The target, a DUF1311 domain-containing protein from Burkholderiales, has the sequence MNTFRTLRRFGTLALLLAAFTSHAQTLSCPRPEQLRQVNACPTEEQMRAHFNGFCSENSNAYQGKTGPCTDYQEFRRLKNTALWESADGAFDGYLSCETPASPKSGMTGLRVEKKGPITAVVCQYGPEAQLTHRTRKACTVAPACASDPAQCRAVCE

The starting design, an 87-residue minibinder, has the sequence MKKIIKSMNPEELVDFIVELFDGGDSMDKIVEDLIEVLIEWKEEDEDADEFIKKLAEIVKYRLKQAEGKYQFLFKELYKRLKELLDQ

The site spans helices, strands and loops of the target. Binder Phe72 rests against a patch formed by target Pro42, Gln46, Met47 and His50, while the target's strands offer Leu83 and Tyr94 for packing and Glu85, Asp92 and Arg134 for salt bridges. The binder meets this surface with its third, fourth and fifth helices. All structures and binding outcomes here come from computation, not measurement.

The first candidate is Gln71Asn+Phe72Met+Glu76Gln; relative to the starting design, predicted binding deteriorates sharply. In the original fifth helix, Gln71 hydrogen-bonds to the backbone of target Ala40, Phe72 covers its patch, and Glu76 grazes target Lys79. The variant cannot be placed reliably on the target, so its contacts offer no explanation. The starting design remains the incumbent.

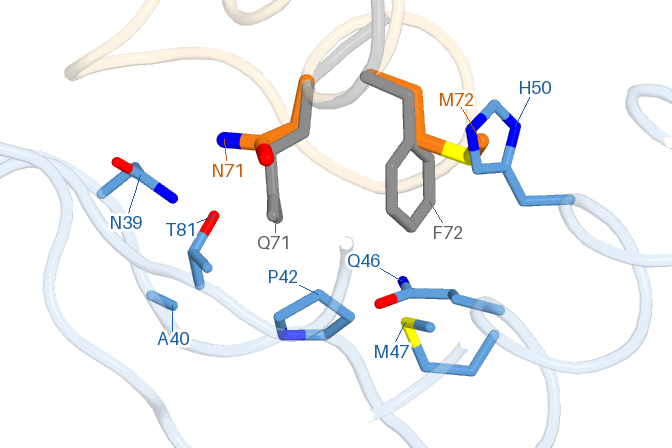
Phe72Met and Gln71Asn, overlaid on the earlier pose near target Ala40, Pro42 and His50, with old side chains gray, new ones orange and target residues blue. Throughout, dashed lines are the polar contacts of just the one model drawn; the description keeps to bonds found in a majority of the models.

Modelled binding with Trp41Glu+Lys75Leu improves. Binder position 41 makes no lasting contact in either form. In the fifth helix, Leu75 gives up the lysine's hydrogen bonds, including those to the backbone of target Lys79 and Thr81, but still lies against target Tyr94. A nonpolar side chain may suit this aromatic neighbour better, though neither substitution is tested alone. Both are carried forward.

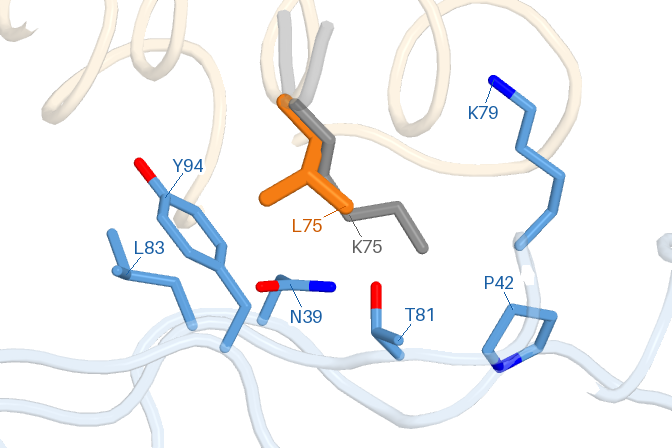
Lys75Leu beside target Lys79, Thr81 and Tyr94.

After Asp28Glu+Lys64Val+Glu83Gln, the expected affinity is much lower. In the third helix, Glu28 still touches target Phe54, but loses the aspartate's hydrogen bond to target Asn60 and approaches target Glu57, where like charges may repel. Val64 retains only a slight contact with target Val38, and Gln83 loses a marginal one with target Arg134. The incumbent stands.

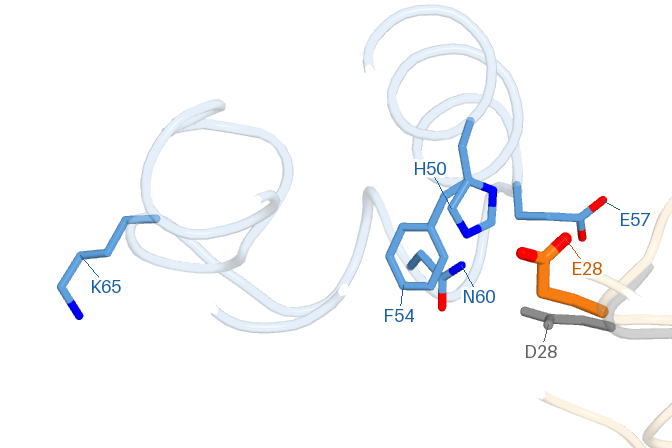
Asp28Glu among target Phe54, Glu57 and Asn60.

According to the prediction, Lys6Gln+Ser26Gly+Lys64Ala binds better than the incumbent. Ala64, in the fourth helix, sacrifices most of the contact with target Val38 but removes a positive charge near target Arg36. Gly26, in a loop, only skims target Glu57, where serine had rested, and in the shifted pose the backbone of binder Asp28 and Lys29 hydrogen-bonds to that glutamate. Either relieved repulsion or the new bonding could contribute; binder position 6 has no stable contact. All three substitutions are kept.

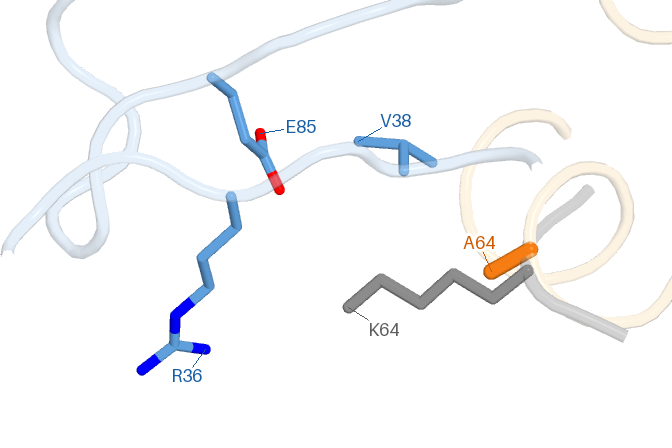
Lys64Ala with target Arg36, Val38 and Glu85.

The next candidate is Leu13Ile+Met27Glu; against the incumbent, computed binding is essentially unchanged. Binder position 13 lies outside the interface. In the third helix, Glu27 keeps the methionine's contact with target Phe54 but not with His50. The pose moves and the backbone bonds to target Glu57 disappear, at no evident cost, which suggests they are dispensable. Neither substitution is retained.

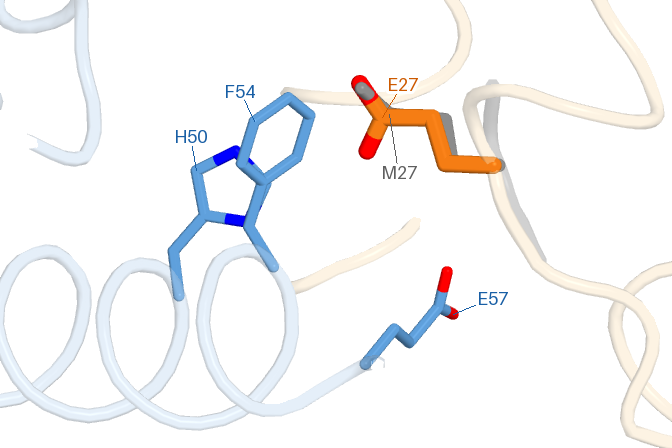
Met27Glu near target His50, Phe54 and Glu57.

Predicted binding with Ser7Ala+Tyr78His holds about level. Binder position 7 does not engage the target. In the fifth helix, Tyr78 lies against target Leu83 and Tyr94, whereas histidine keeps the former contact and hydrogen-bonds to the latter. As the pose adjusts, binder Lys82 gains a salt bridge to target Asp92, while hydrogen bonds to target Asn39, Glu57 and Arg136 lapse. Gains and losses may cancel, and the incumbent stays.

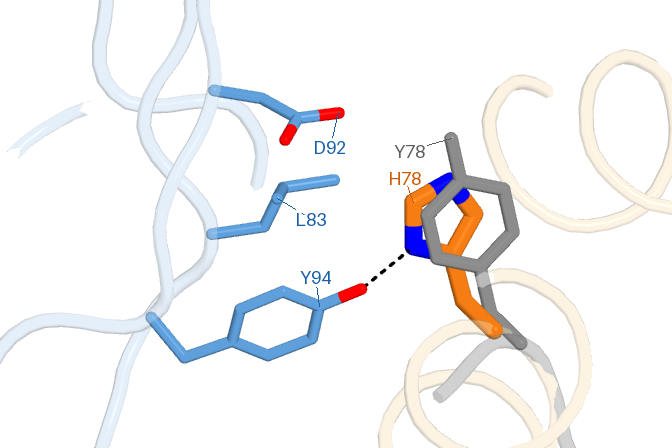
Tyr78His alongside target Leu83, Asp92 and Tyr94.

After Lys60Asn+Leu85Gly, the modelled affinity is far lower. Lys60, in the fourth helix, lies across target Leu83 and Glu85 and pairs with the glutamate's charge; the backbone of binder Leu85 hydrogen-bonds to target Arg136. Neither replacement holds a contact, and the binder adopts a different pose. Asparagine lacks lysine's reach and charge, and glycine may loosen the end of the fifth helix, so either could be responsible. The pair is discarded.

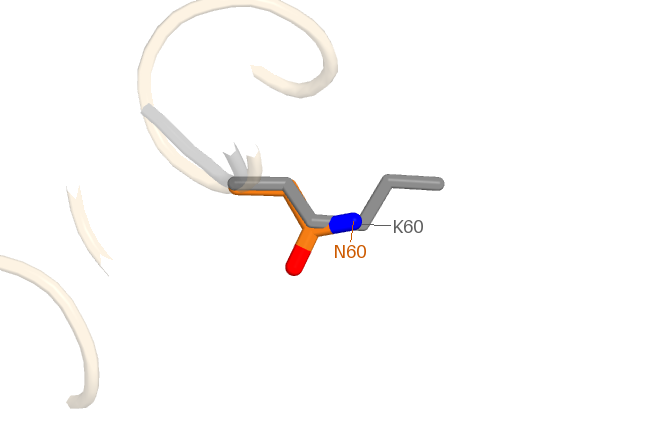
Lys60Asn, with the old binder overlaid on the new pose and no target residue near enough to draw.

The prediction has Asp45Met+Phe72Leu+Leu75Gln binding much worse than the incumbent. Binder position 45, in a loop, stays clear of the target. Leu72 reaches target Pro42 and Gln46 but no longer Met47 or His50. Gln75 adds hydrogen bonds to target Asn39, Thr81 and Tyr94, and the shifted pose gains salt bridges while losing packing at target Val38, Phe54 and Glu85. Added polar contacts apparently fail to compensate for lost packing, and the candidate is dropped.

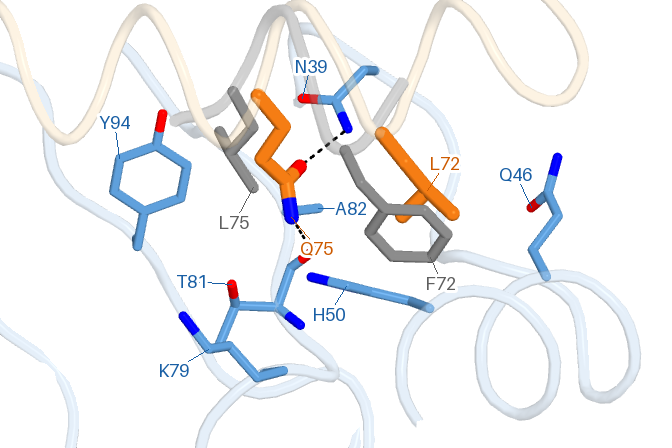
Leu75Gln and Phe72Leu with target Asn39, Gln46, His50, Thr81 and Tyr94.

Next comes Gln71Asn alone; relative to the incumbent, predicted binding improves. Gln71 here hydrogen-bonds to target Asn39, and asparagine, shorter by a methylene, keeps that bond while also engaging the backbone of target Ala40. The shorter amide seems to fit this target loop better, although the pose also shifts, bringing binder Asp28 against target Asn60 and taking binder Met27 off target Phe54. Asn71 is adopted. The first candidate's decline therefore probably reflects its other substitutions or its different background.

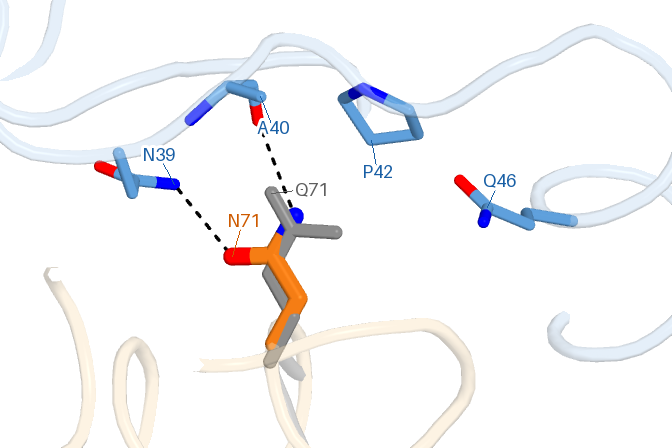
Gln71Asn beside target Asn39, Ala40, Pro42 and Gln46.

Computed binding with Ala64Leu worsens greatly. Leucine settles against target Val38, which alanine only brushes, so the contacts do not explain the loss. Crowding by the larger side chain is one possibility. Because the substitution is isolated, the effect belongs to binder position 64, and alanine stays.

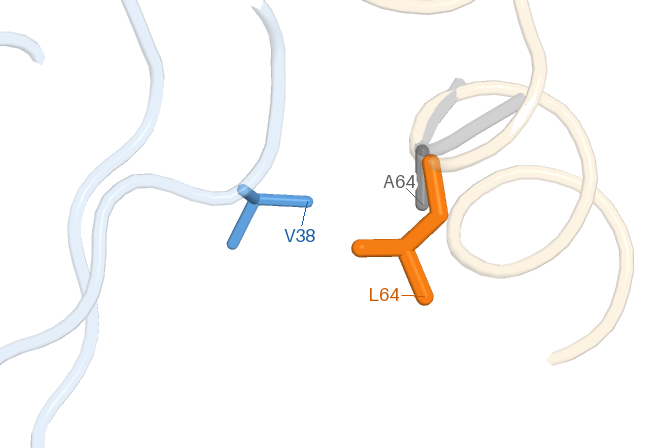
Ala64Leu next to target Val38.

After Ile17Val+Asp49Glu, the expected affinity is about the same. Binder position 17 makes no persistent contact. In the fourth helix, Glu49 forms a salt bridge with target Arg136 that the shorter aspartate lacks. A surface ion pair may barely repay the cost of displacing water, and neither substitution is carried forward.

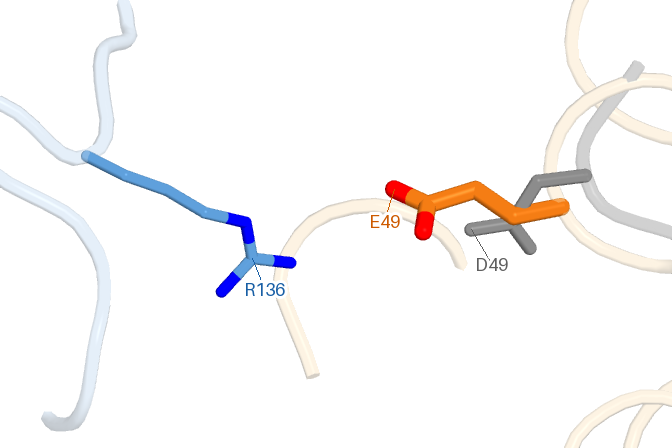
Asp49Glu with target Arg136.

According to the prediction, Asp28Gln+Phe72Leu+Leu85Asp binds worse than the incumbent. Gln28 removes a like charge near target Glu57 but surrenders both packing and hydrogen bonding with target Asn60. Leu72 loses target Met47, and Asp85 loses the backbone bond to target Arg136. New polar contacts with target Lys79 and Thr81 appear insufficient to offset these losses, so the incumbent is unchanged.

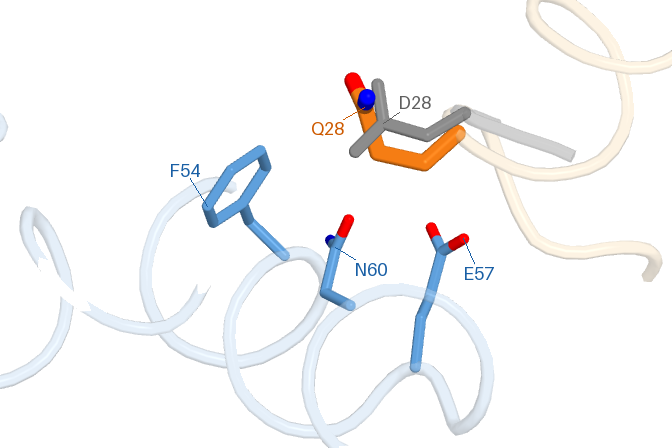
Asp28Gln among target Phe54, Glu57 and Asn60.

The following candidate is Glu32Leu+Asp86Asn; compared with the incumbent, modelled binding deteriorates severely. In the third helix, Leu32 forfeits only a glancing contact with target Lys65. At the end of the fifth, Asp86 lies against target Ile118 and forms a salt bridge with target Arg134, whereas neutral Asn86 merely rests against the arginine. The neighbouring bond from binder Leu85 to target Arg136 also goes. The lost charge pair is a plausible but unisolated cause, and both substitutions are set aside.

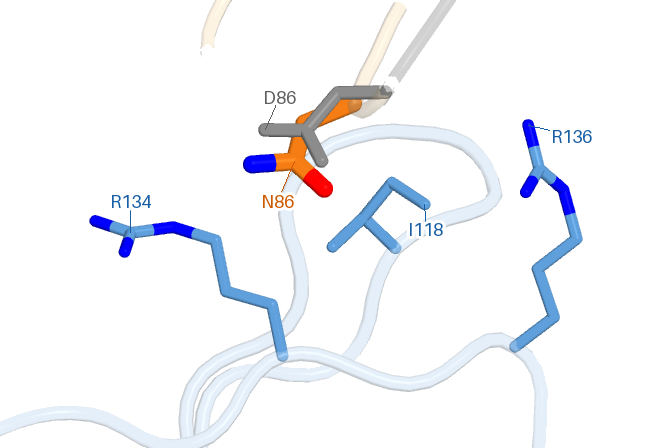
Asp86Asn near target Ile118, Arg134 and Arg136.

Predicted binding with Leu63Val+Ala64Lys worsens steeply. In the fourth helix, Leu63 spans target Asn39 and Leu83, but valine reaches only Asn39. Lys64 gains packing with target Val38 and a salt bridge to target Glu85, yet the pose shifts, breaking the hydrogen bonds from binder Asp28 to target Asn60 and from binder Asn71 to target Asn39. Too little bulk at 63, too much at 64, or both may unseat the binder. The incumbent remains.

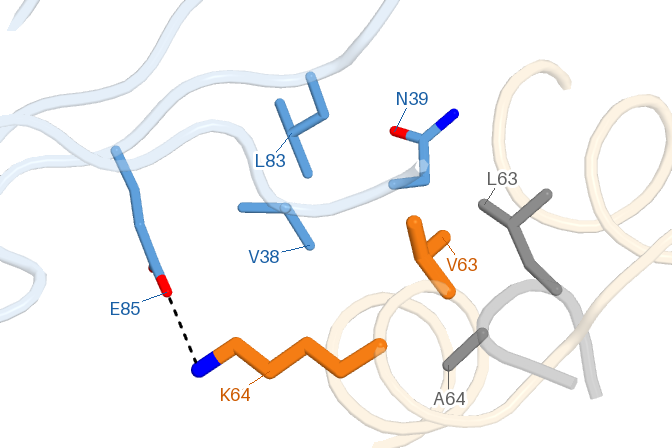
Leu63Val and Ala64Lys with target Val38, Asn39, Leu83 and Glu85.

After Glu32Arg+Lys60Arg+Leu75Met, the computed affinity is much lower. Arg32 hydrogen-bonds to target Ser59. Arg60 preserves the salt bridge to target Glu85, but moves from target Leu83 to Val38 and brings its charge near target Arg36. Met75 adds contacts with target Asn39 and Tyr94, while binder Tyr78 leaves that tyrosine. Repulsion and disturbed packing on the strands may outweigh the gains, and none of the three is kept.

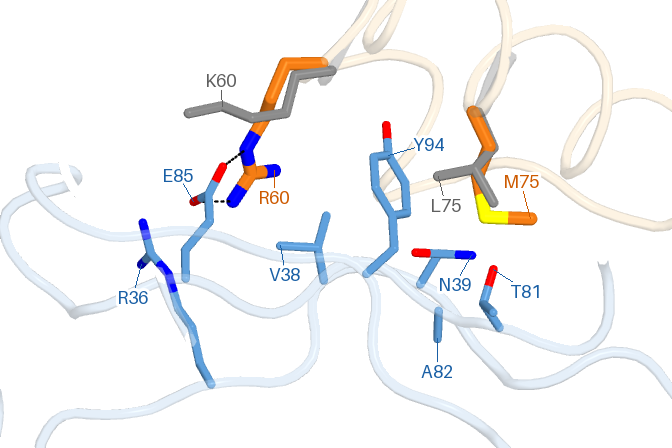
Leu75Met and Lys60Arg with target Arg36, Val38, Asn39, Glu85 and Tyr94.

The Asp28Tyr+Phe72Tyr variant is predicted to bind far worse than the incumbent. In a shifted pose, Tyr28 hydrogen-bonds to target His50 and abandons target Asn60, while Tyr72 loses target Met47. The bulky ring at 28 or the added hydroxyl at 72 may be poorly accommodated, but their effects cannot be separated. Neither is adopted.

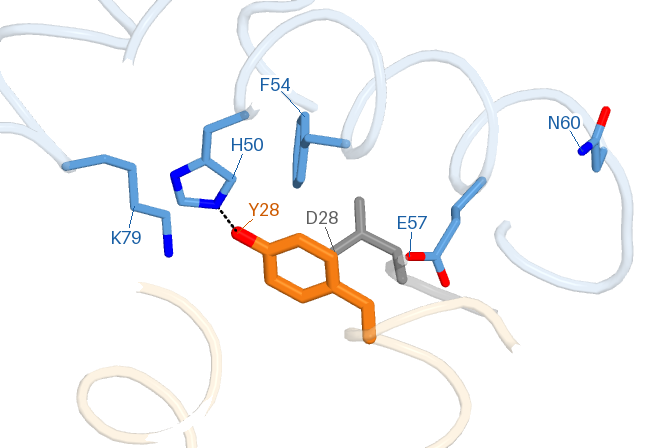
Asp28Tyr among target His50, Phe54, Glu57 and Asn60.

The best design overall carries Lys6Gln+Ser26Gly+Trp41Glu+Lys64Ala+Gln71Asn+Lys75Leu. It is predicted to bind far better than the starting design, through a confidently modelled interface, and its sequence is MKKIIQSMNPEELVDFIVELFDGGDGMDKIVEDLIEVLIEEKEEDEDADEFIKKLAEIVKYRLAQAEGKYNFLFLELYKRLKELLDQ

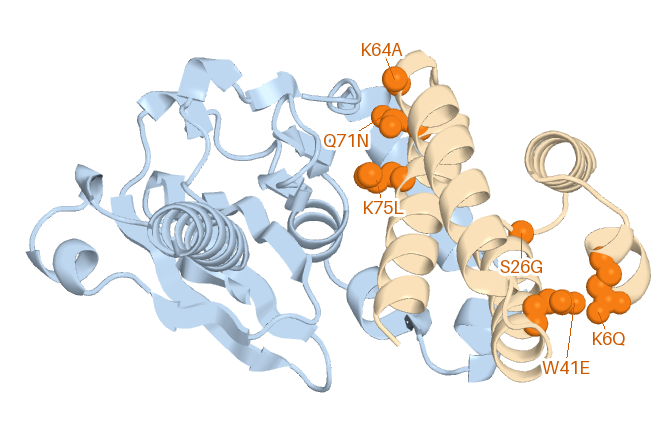
The whole final complex, with the target pale blue, the binder pale orange and side chains that differ from the start as orange spheres.

Against this target, the predictions favor well-fitted nonpolar packing supported by particular polar contacts. Binder Phe72 covers target Pro42, Gln46, Met47 and His50, and every candidate replacing it fares worse, though always with other substitutions present. Binder Leu63, Leu75 and Tyr78 cover the strand surface at target Leu83 and Tyr94, with histidine apparently tolerated at 78. The firmest evidence, from single substitutions, concerns the target loop from Val38 to Ala40, where the binder is better served by asparagine than glutamine at 71 and by alanine than leucine at 64.

On the less direct evidence of combined substitutions, the predictions also favor three charged binder residues: Asp28 hydrogen-bonded to target Asn60, Lys60 paired with target Glu85, and Asp86 paired with target Arg134. They argue against bulk at binder position 64, longer side chains at 28, positive charge near target Arg36, and giving up established packing for additional hydrogen bonds or salt bridges.